# Designing an antibody Fv against a DUF433 domain-containing protein

The target, a bacterial DUF433 domain-containing protein: MKREQVINRDPEILGGTPVFDGTRVPVQTLIDYLKAGESVDDFLDGFPSVSREQAEAFLQLALNSALAEGDARTA

The starting Fv, numbered sequentially along each chain: VH: QVQLKQSGPGLVQPSQSLSITCTVSGFSLSEARVHWVRQSPGKGLEWLGVIMRSGRIKYNTPFTSRLSINKDNSKSQVFFKMNSLQSNDTAIYYCARDVPDDGDEDAYWGQGTLVTVSA VL: DILLTQSPVILSVSPGERVSFSCRASQSVSDYLHWYQQRTNGSPRLLIKYASILADGIPSRFSGSGSGTDFTLSINSVESEDIADYYCQQNMFGRLTFGAGTKLELK

Structure prediction before any mutation:
């Protein structure tokens, strides 16, 4: 799943806050759930407009981005 | 129009169980979660737990060992059972649909069930 | 748990006065803060959702503001039917906590 199919930034949606594509749900919300000790299942129950595939793809993108940034720093 | 209507007993003996049925109309239990909250003069409004649209359940920690919440989506009913009641469990018990996390719908509360635990 | 602290405990006002209710959260709840009115012998009634949005059927004299940890409910001209208890409630992560309430009474 490509980044554009997972994350959307639209000035008319929450002032351009990154959201899950096709929704008004900030991607930060999933991170906040996990930091609070809640599960992905609990997040999906609260935000039914977000698919499991989108939530899981976002977590993978976040890991990939963190790994790529770390590599760039050691260069 | 959204309604939550409660049934159940008003007087309960110590150490007995409380059962309340919340019958909902105007929305589907597959689309919204339902909370249980009680209200007493000593502790005010106190969240007891929630049953999610999926059927997953979260309890407030002090009640985990004695509270059971279930539902039947086809009957539009949520079932609340609490065991081992004592006098400090005397309160008005509510079922409620909260403001959803995703969407723009309003919250709605049942009429309340006054539960008195005799001495 | 996220604690909500309401102040003051009691507000005594005359009809027509502006009044404000305070709610402070022990940690950020973003805009997941809602306000309820409860009249004697009644169930809680939603007034304001998401800190600032009027619930359906609520008079425009009610308003809400704030985000994060500091929230305010206001009535710009108190009417006699506004005599009630007022509660803030948060539902971040699908778990609820409530303030202890503020009682609004007439002088």
């Amino acid at each position: 799943m490509k980044r554009e199919q997972v994350i959307n930034r639209d000035p008319e949606i929450l002032g351009g806050t990154p959201v899950f594509d096709g929704t008004r749900v900030p991607v930060q919300t999933l991170i906040d759930y996990l930091k609070a000790g809640e599960s992905v299942d609990d997040f999906l129950d609260g935000f039914p407009s977000v698919s499991r595939e989108q939530a899981e793809a976002f977590l993978q993108l976040a890991l990939n981005s963190a790994l790529a940034e770390g590599d760039a720093r050691t260069a | 129009q959204v309604q939550l209507k409660q049934s159940g007993p008003g007087l309960v003996q110590p150490s007995q169980s409380l059962s309340i049925t919340c019958t909902v109309s105007g929305f589907s239990l597959s689309e919204a979660r339902v909370h249980w909250v009680r209200q007493s003069p000593g502790k005010g409004l106190e969240w007891l737990g929630v049953i999610m649209r999926s059927g997953r359940i979260k309890y407030n920690t002090p009640f985990t060992s004695r509270l059971s919440i279930n539902k039947d989506n086809s009957k539009s009913q949520v079932f609340f059972k609490m065991n081992s009641l004592q006098s400090n469990d005397t309160a008005i018990y509510y079922c409620a649909r909260d403001v959803p996390d995703d969407g723009d719908e309003d919250a709605y509360w049942g009429q309340g069930t006054l539960v008195t635990v005799s001495a | 748990d996220i604690l909500l602290t309401q102040s003051p405990v009691i507000l005594s006002v005359s009809p027509g006065e502006r009044v404000s209710f305070s709610c402070r959260a022990s940690q950020s709840v973003s805009d997941y803060l809602h306000w309820y009115q409860q009249r004697t012998n009644g169930s809680p009634r939603l007034l304001i959702k998401y800190a600032s949005i009027l619930a359906d059927g609520i008079p425009s004299r009610f308003s809400g503001s704030g985000s994060g940890t500091d929230f305010t409910l206001s009535i710009n001209s108190v009417e006699s039917e506004d005599i009630a208890d007022y509660y803030c409630q948060q539902n971040m992560f699908g778990r609820l906590t409530f303030g202890a309430g503020t009682k609004l009474e007439l002088k």

Every structure and binding effect here is predicted by computer rather than measured.

## Variant 1

Q: Heavy-chain Arg33 grazes target Gly46, Met52 rests on target Asp45, and Asp101 hydrogen-bonds to target Tyr33 and touches Phe47. Should we avoid changing arginine 33 to leucine, methionine 52 to asparagine and aspartate 101 to histidine?

A: Not necessarily; the set is predicted to be neutral, and the starting design remains the current lead. Heavy-chain Leu33 grazes target Asp45, Asn52 hydrogen-bonds to it, and His101 bonds to the target's Gly46 backbone. Heavy-chain Ser54 loses its bond to Asp45, so gains and losses may cancel.

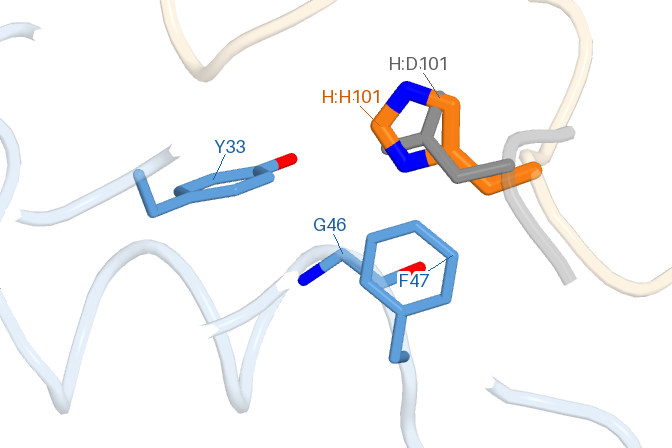
Heavy-chain aspartate 101 (gray) to histidine (orange), with target Tyr33, Gly46 and Phe47 (blue). Dashes in these pictures mark polar contacts in a single prediction; the discussion ignores those that don't recur across predictions.

## Variant 2

Q: Heavy-chain Arg56 forms salt bridges with target Asp41, Asp42 and Asp45. Light-chain Tyr32 and Gly94 just reach target Phe47 and Tyr33, respectively. How does changing heavy-chain arginine 56 to lysine, with light-chain tyrosine 32 to phenylalanine and glycine 94 to lysine, alter the interaction?

A: The predicted interaction is enhanced, and this becomes the current lead. The pose shifts, and heavy-chain Lys56 bridges only to target Asp42. Light-chain Phe32 settles against target Val25, Pro26 and Phe47, while Lys94 lies along target Gly46 and Phe47. The ring and lysine's hydrocarbon stem may help by covering this nonpolar surface, though no replacement is tested alone.

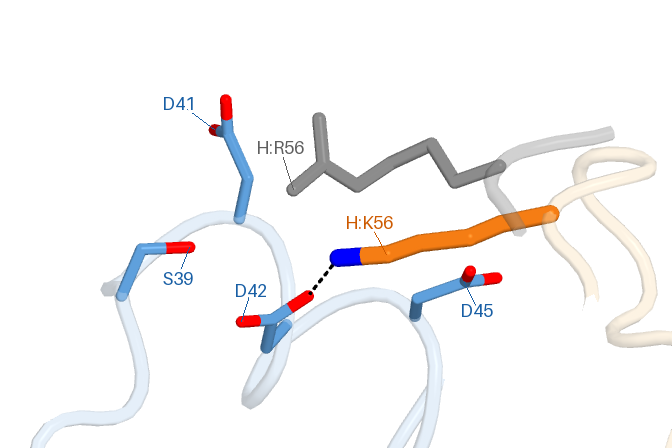
Heavy-chain arginine 56 to lysine, with target Asp41, Asp42 and Asp45.

## Variant 3

Q: Light-chain Ser30 brushes target Leu14 and Pro26, and Met92 hydrogen-bonds through its backbone to target Tyr33. By your best estimate, does changing serine 30 to histidine and methionine 92 to tyrosine strengthen, weaken or preserve binding?

A: It strengthens binding, by this prediction, and both replacements join the current lead. Light-chain His30 leans on target Pro26. Light-chain Tyr92 keeps the backbone bond and adds packing and hydrogen bonds with target Thr29 and Asp32. Either ring could account for the gain.

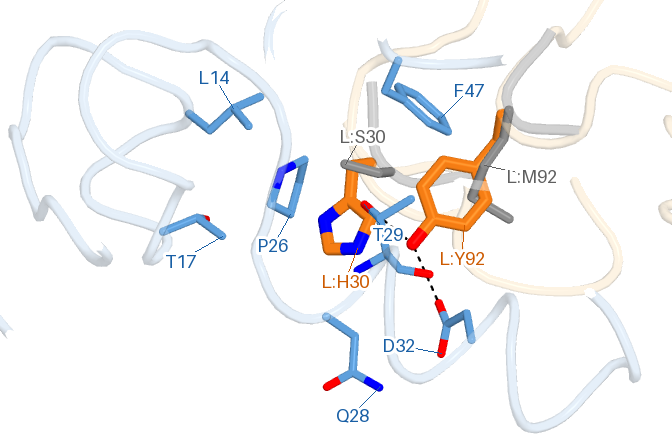
Light-chain methionine 92 to tyrosine and serine 30 to histidine, with target Pro26, Thr29 and Asp32.

## Variant 4

Q: Neither heavy-chain Ile57 nor light-chain Val29 keeps in contact with the target. Is a variant changing isoleucine 57 to threonine and valine 29 to isoleucine worse at binding than the current lead?

A: No, they are predicted to be comparable, and the lead stays. Both new side chains also sit off the target, which probably explains the tie, although light-chain Tyr50 now touches target Arg24.

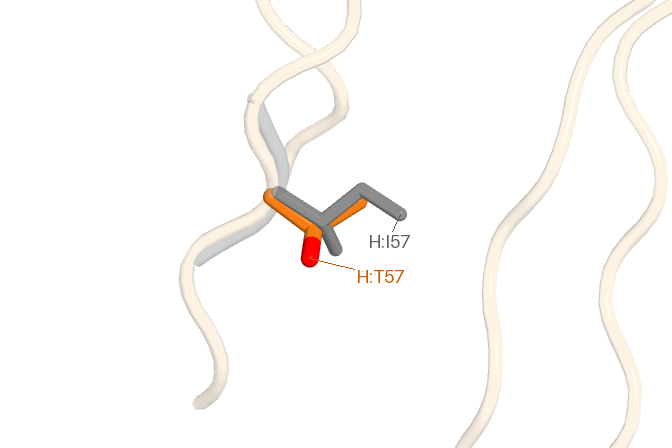
Heavy-chain isoleucine 57 to threonine, with no target residue near enough to draw.

## Variant 5

Q: Heavy-chain Arg33 hydrogen-bonds to the target's Gly46 backbone. Light-chain Leu33 sits off the interface, and Tyr92 engages target Thr29, Asp32 and Tyr33. Good or bad for binding: heavy-chain arginine 33 to alanine, with light-chain leucine 33 to phenylalanine and tyrosine 92 to leucine?

A: Neither, as modelled, so the lead is unchanged. Heavy-chain Ala33 and light-chain Phe33 make no lasting contact, and light-chain Leu92 keeps only the backbone bond. Neighbours may compensate, since light-chain His30 now bonds to target Asp32 and Phe32 reaches target Thr29.

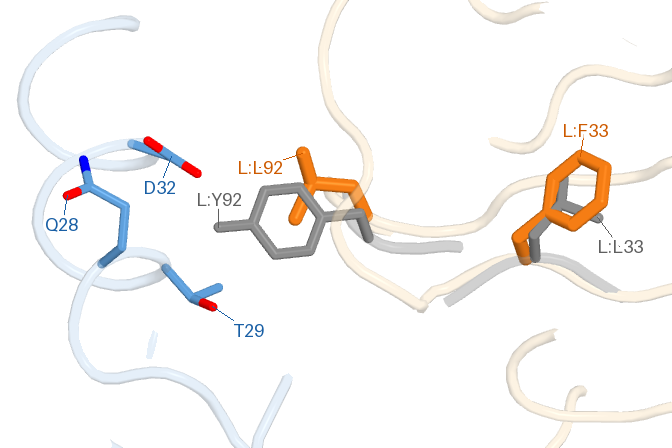
Light-chain tyrosine 92 to leucine and leucine 33 to phenylalanine, with target Gln28, Thr29 and Asp32.

## Variant 6

Q: Heavy-chain Ala32 and Glu105 have no regular partner on the target. Should we avoid changing alanine 32 to leucine and glutamate 105 to glycine?

A: Not necessarily; the computed effect is neutral, and we keep the lead. Neither new residue engages the target. Heavy-chain Asp101 slips off target Val25, apparently at little cost.

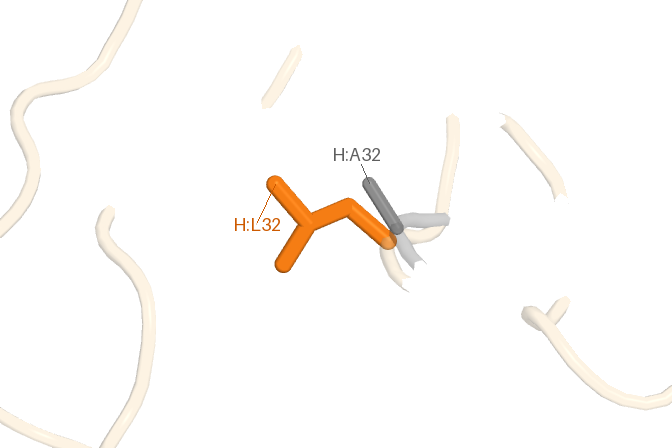
Heavy-chain alanine 32 to leucine, with no target residue near enough to draw.

## Variant 7

Q: Heavy-chain Lys56 and Lys58 form salt bridges with target Asp42 and Glu38, respectively, and light-chain Tyr92 hydrogen-bonds to target Thr29 and Asp32. How does changing lysine 56 to glycine, lysine 58 to serine and tyrosine 92 to phenylalanine alter the interaction?

A: The predicted interaction is greatly diminished, and the lead stands. Both bridges vanish, and light-chain Phe92, lacking a hydroxyl, loses those hydrogen bonds. Light-chain Lys94 also leaves target Gly46 and Phe47 for Asp42. Removing positive charge opposite an acidic surface plausibly hurts, but these effects cannot be separated.

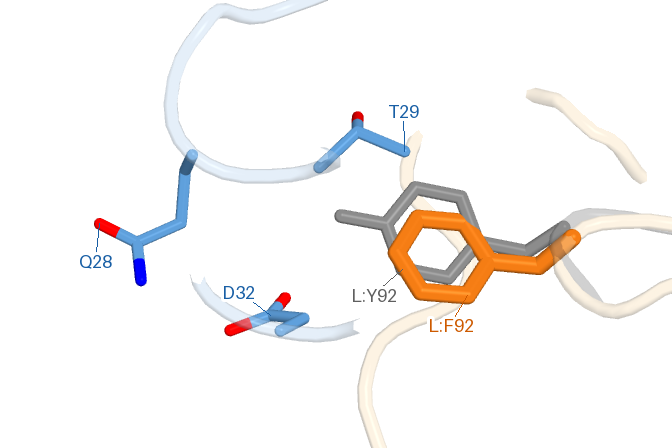
Light-chain tyrosine 92 to phenylalanine, with target Gln28, Thr29 and Asp32.

## Variant 8

Q: Heavy-chain Met52 rests on target Asp45, and light-chain Phe32 on target Pro26 and Phe47. Would you estimate that changing methionine 52 to leucine and phenylalanine 32 to glycine strengthens, weakens or preserves binding?

A: It weakens binding sharply, by this prediction, and neither replacement is kept. Heavy-chain Leu52 still meets target Asp45, whereas light-chain Gly32 loses touch with the target. The missing ring is the likelier cause, because glycine has no side chain to cover the nonpolar patch.

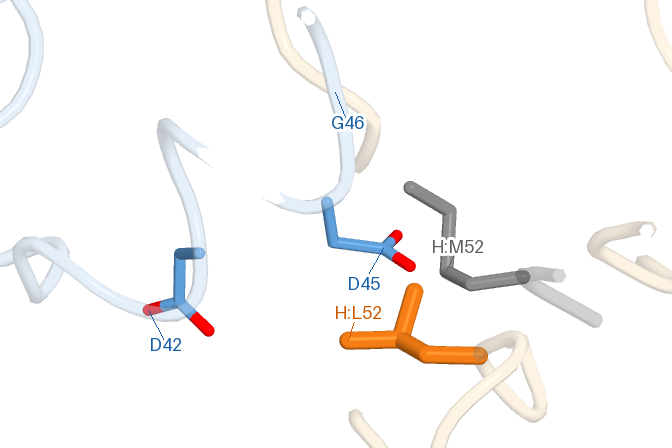
Heavy-chain methionine 52 to leucine, with target Asp42, Asp45 and Gly46.

## Variant 9

Q: Heavy-chain Lys56 pairs with target Asp42. Light-chain Tyr92 engages target Thr29, Asp32 and Tyr33, and Lys94 covers target Gly46 and Phe47. Is a variant changing lysine 56 to arginine, tyrosine 92 to methionine and lysine 94 to glycine worse than the current lead?

A: Yes, its predicted binding is far worse, and it is dropped. Heavy-chain Arg56 bridges to target Asp42 and Asp45, but light-chain Met92 and Gly94 hardly reach the target. The added salt bridge seems unable to repay the lost light-chain contacts.

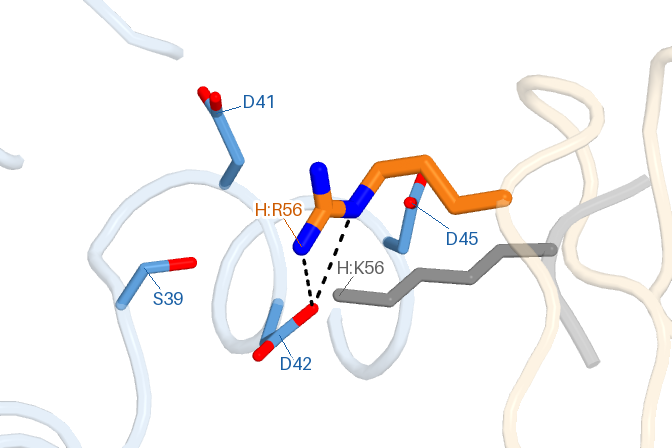
Heavy-chain lysine 56 to arginine, with target Asp41, Asp42 and Asp45.

## Variant 10

Q: Heavy-chain Arg53 bridges to target Asp45, bonds to the Leu44 and Asp45 backbone, and touches Pro48. Heavy-chain Asp101 bonds to target Ser49 and touches Val25, Phe47 and Pro48. Light-chain Phe93 lies against target Asp32, Tyr33 and Ala36. Good or bad: arginine 53 to serine, aspartate 101 to methionine and phenylalanine 93 to tyrosine?

A: Very bad for predicted binding, so the lead holds. Heavy-chain Ser53 only grazes target Asp45, and Met101 retains just target Phe47. Light-chain Tyr93 loses target Ala36, while Phe32 and Lys94 come off target Phe47. Lost polar bonds and looser packing probably both contribute.

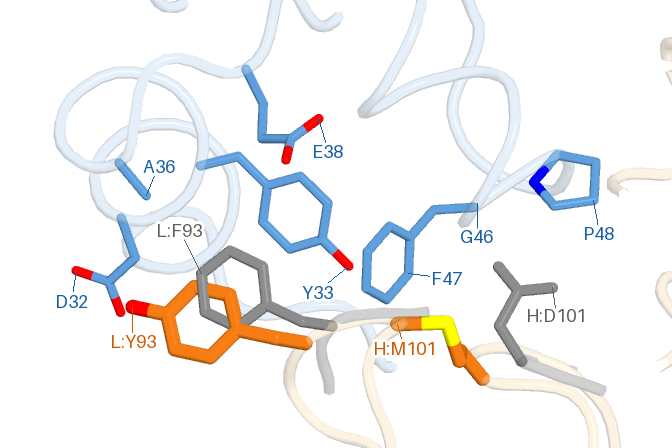
Heavy-chain aspartate 101 to methionine and light-chain phenylalanine 93 to tyrosine, with target Tyr33, Ala36 and Phe47.

## Variant 11

Q: Heavy-chain Lys56 pairs with target Asp42, and light-chain Tyr92 bonds to target Thr29, Asp32 and Tyr33. Should we avoid changing lysine 56 to histidine and tyrosine 92 to lysine?

A: Not necessarily; the prediction is neutral, and the lead stays. Heavy-chain His56 gives up the salt bridge, but light-chain Lys92 forms one with target Asp32 and preserves the packing and backbone bond. One charge pair may offset the other.

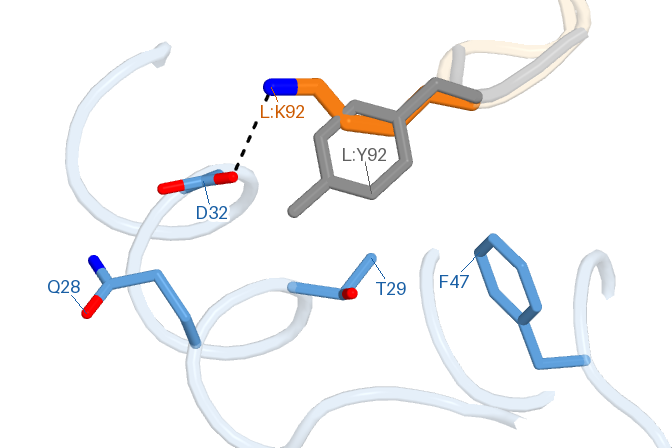
Light-chain tyrosine 92 to lysine, with target Gln28, Thr29, Asp32 and Phe47.

## Variant 12

Q: Heavy-chain Arg33 bonds to the target's Gly46 backbone, while light-chain Val29 and Ser52 sit off the interface. How does changing arginine 33 to glycine, valine 29 to isoleucine and serine 52 to threonine alter the interaction?

A: The modelled interaction is enhanced, and this becomes the current lead. None of the new residues holds a target contact. Light-chain Tyr50 meets target Arg24, as it does without benefit in variant 4, and heavy-chain Asp101 shifts its packing from target Pro48 to Ser49. The contacts do not explain this gain.

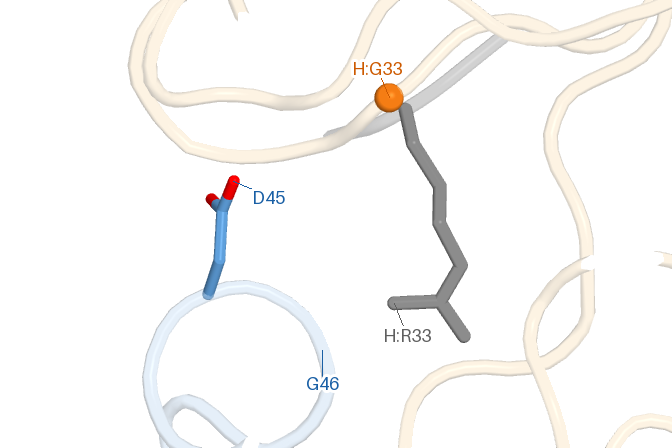
Heavy-chain arginine 33 to glycine, with target Asp45 and Gly46.

## Variant 13

Q: Heavy-chain Asp101 bonds to target Ser49 and touches Val25 and Phe47. Light-chain Phe32 covers target Pro26 and Phe47, and Tyr50 meets target Arg24. Would you expect changing aspartate 101 to asparagine, phenylalanine 32 to arginine and tyrosine 50 to glutamine to strengthen, weaken or preserve binding?

A: It weakens binding, by the computed estimate, and nothing is carried forward. Heavy-chain Asn101 retains only target Phe47. Light-chain Arg32 trades its packing for a bond to the target's Arg24 backbone, Gln50 disengages, and Lys94 leaves target Phe47. A charged side chain probably suits the nonpolar patch poorly, though the other replacements may share the blame.

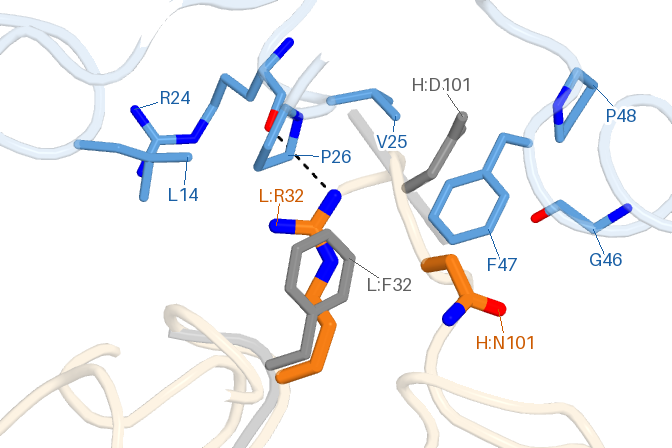
Heavy-chain aspartate 101 to asparagine and light-chain phenylalanine 32 to arginine, with target Arg24, Val25, Pro26 and Phe47.

## Variant 14

Q: Heavy-chain Lys56 bridges to target Asp42. Light-chain Tyr92 holds target Thr29, Asp32 and Tyr33, and Lys94 lies along target Gly46 and Phe47. Is a variant changing lysine 56 to serine, tyrosine 92 to leucine and lysine 94 to glycine worse than the current lead?

A: Yes, it is predicted to bind worse, and the lead remains. Heavy-chain Ser56 and light-chain Gly94 merely skim the target, light-chain Leu92 keeps only its backbone bond, and heavy-chain Lys58 loses target Glu38. Since variant 5 tolerates Leu92 and variant 11 tolerates losing Lys56, suspicion falls on the removal of Lys94.

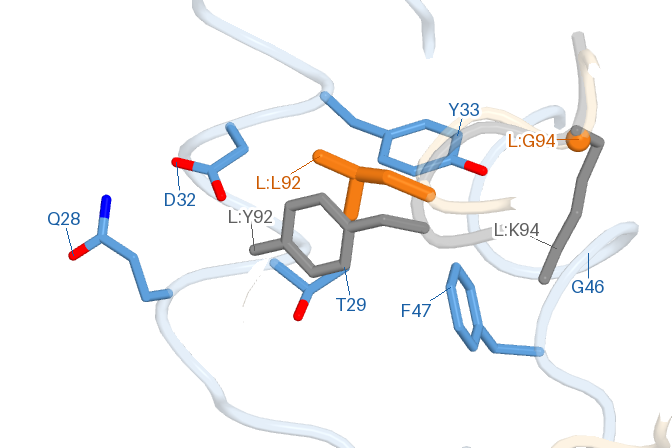
Light-chain tyrosine 92 to leucine and lysine 94 to glycine, with target Thr29, Asp32, Tyr33, Gly46 and Phe47.

## Variant 15

Q: Heavy-chain Lys56 pairs with target Asp42, and light-chain Phe93 rests on target Asp32, Tyr33 and Ala36. Good or bad: lysine 56 to asparagine and phenylalanine 93 to tryptophan?

A: Neither good nor bad for predicted binding, so the lead is retained. Light-chain Trp93 covers the same target residues, while heavy-chain Asn56 only brushes target Asp42 and Asp45. The larger ring appears to fit, and the salt bridge again looks dispensable.

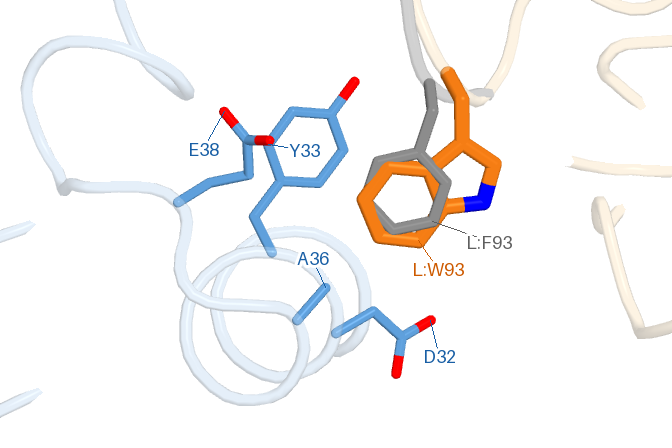
Light-chain phenylalanine 93 to tryptophan, with target Asp32, Tyr33, Ala36 and Glu38.

## What the predictions favor

Variant 12 is the overall best, with predicted binding far better than the start and a confidently modelled interface. It carries heavy-chain Gly33 and Lys56, and light-chain Ile29, His30, Phe32, Thr52, Tyr92 and Lys94.

Its sequence: VH: QVQLKQSGPGLVQPSQSLSITCTVSGFSLSEAGVHWVRQSPGKGLEWLGVIMRSGKIKYNTPFTSRLSINKDNSKSQVFFKMNSLQSNDTAIYYCARDVPDDGDEDAYWGQGTLVTVSA VL: DILLTQSPVILSVSPGERVSFSCRASQSIHDFLHWYQQRTNGSPRLLIKYATILADGIPSRFSGSGSGTDFTLSINSVESEDIADYYCQQNYFKRLTFGAGTKLELK

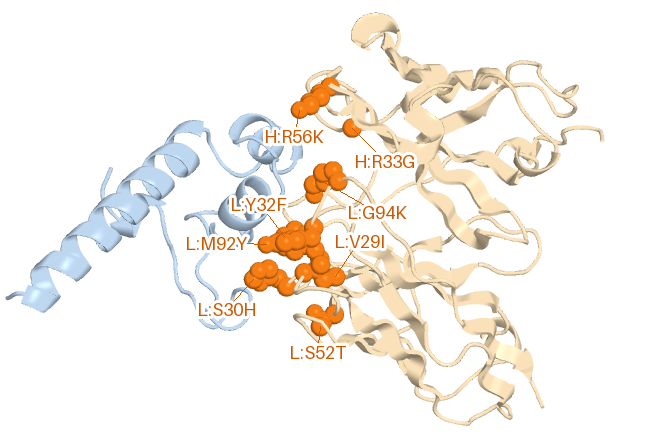
The final complex, with the target pale blue, the binder pale orange and side chains that differ from the start as orange spheres.

Because replacements come in groups, the preferences at single positions are inferences. Above all, the predictions favor covering the target's nonpolar surface at Pro26, Gly46 and Phe47, using phenylalanine at light-chain 32 and a long side chain such as lysine at light-chain 94. Every variant that falls behind loses a light-chain contact with target Phe47.

Against the target helix bearing Thr29, Asp32, Tyr33 and Ala36, they favor phenylalanine or tryptophan at light-chain 93. Light-chain 92 is more permissive: tyrosine and lysine both offer packing and polar bonds, and leucine can be tolerated.

Opposite the target's acidic residues they favor positive charge, with heavy-chain Arg53 facing Asp45 and Lys58 facing Glu38, while heavy-chain 56 accepts histidine or asparagine. Heavy-chain Asp101 supplies hydrogen bonds to target Ser49.

The predictions argue against glycine at light-chain 32 or 94, arginine at light-chain 32, removing heavy-chain Lys56 and Lys58 together, and giving up the polar bonds of heavy-chain Arg53 and Asp101.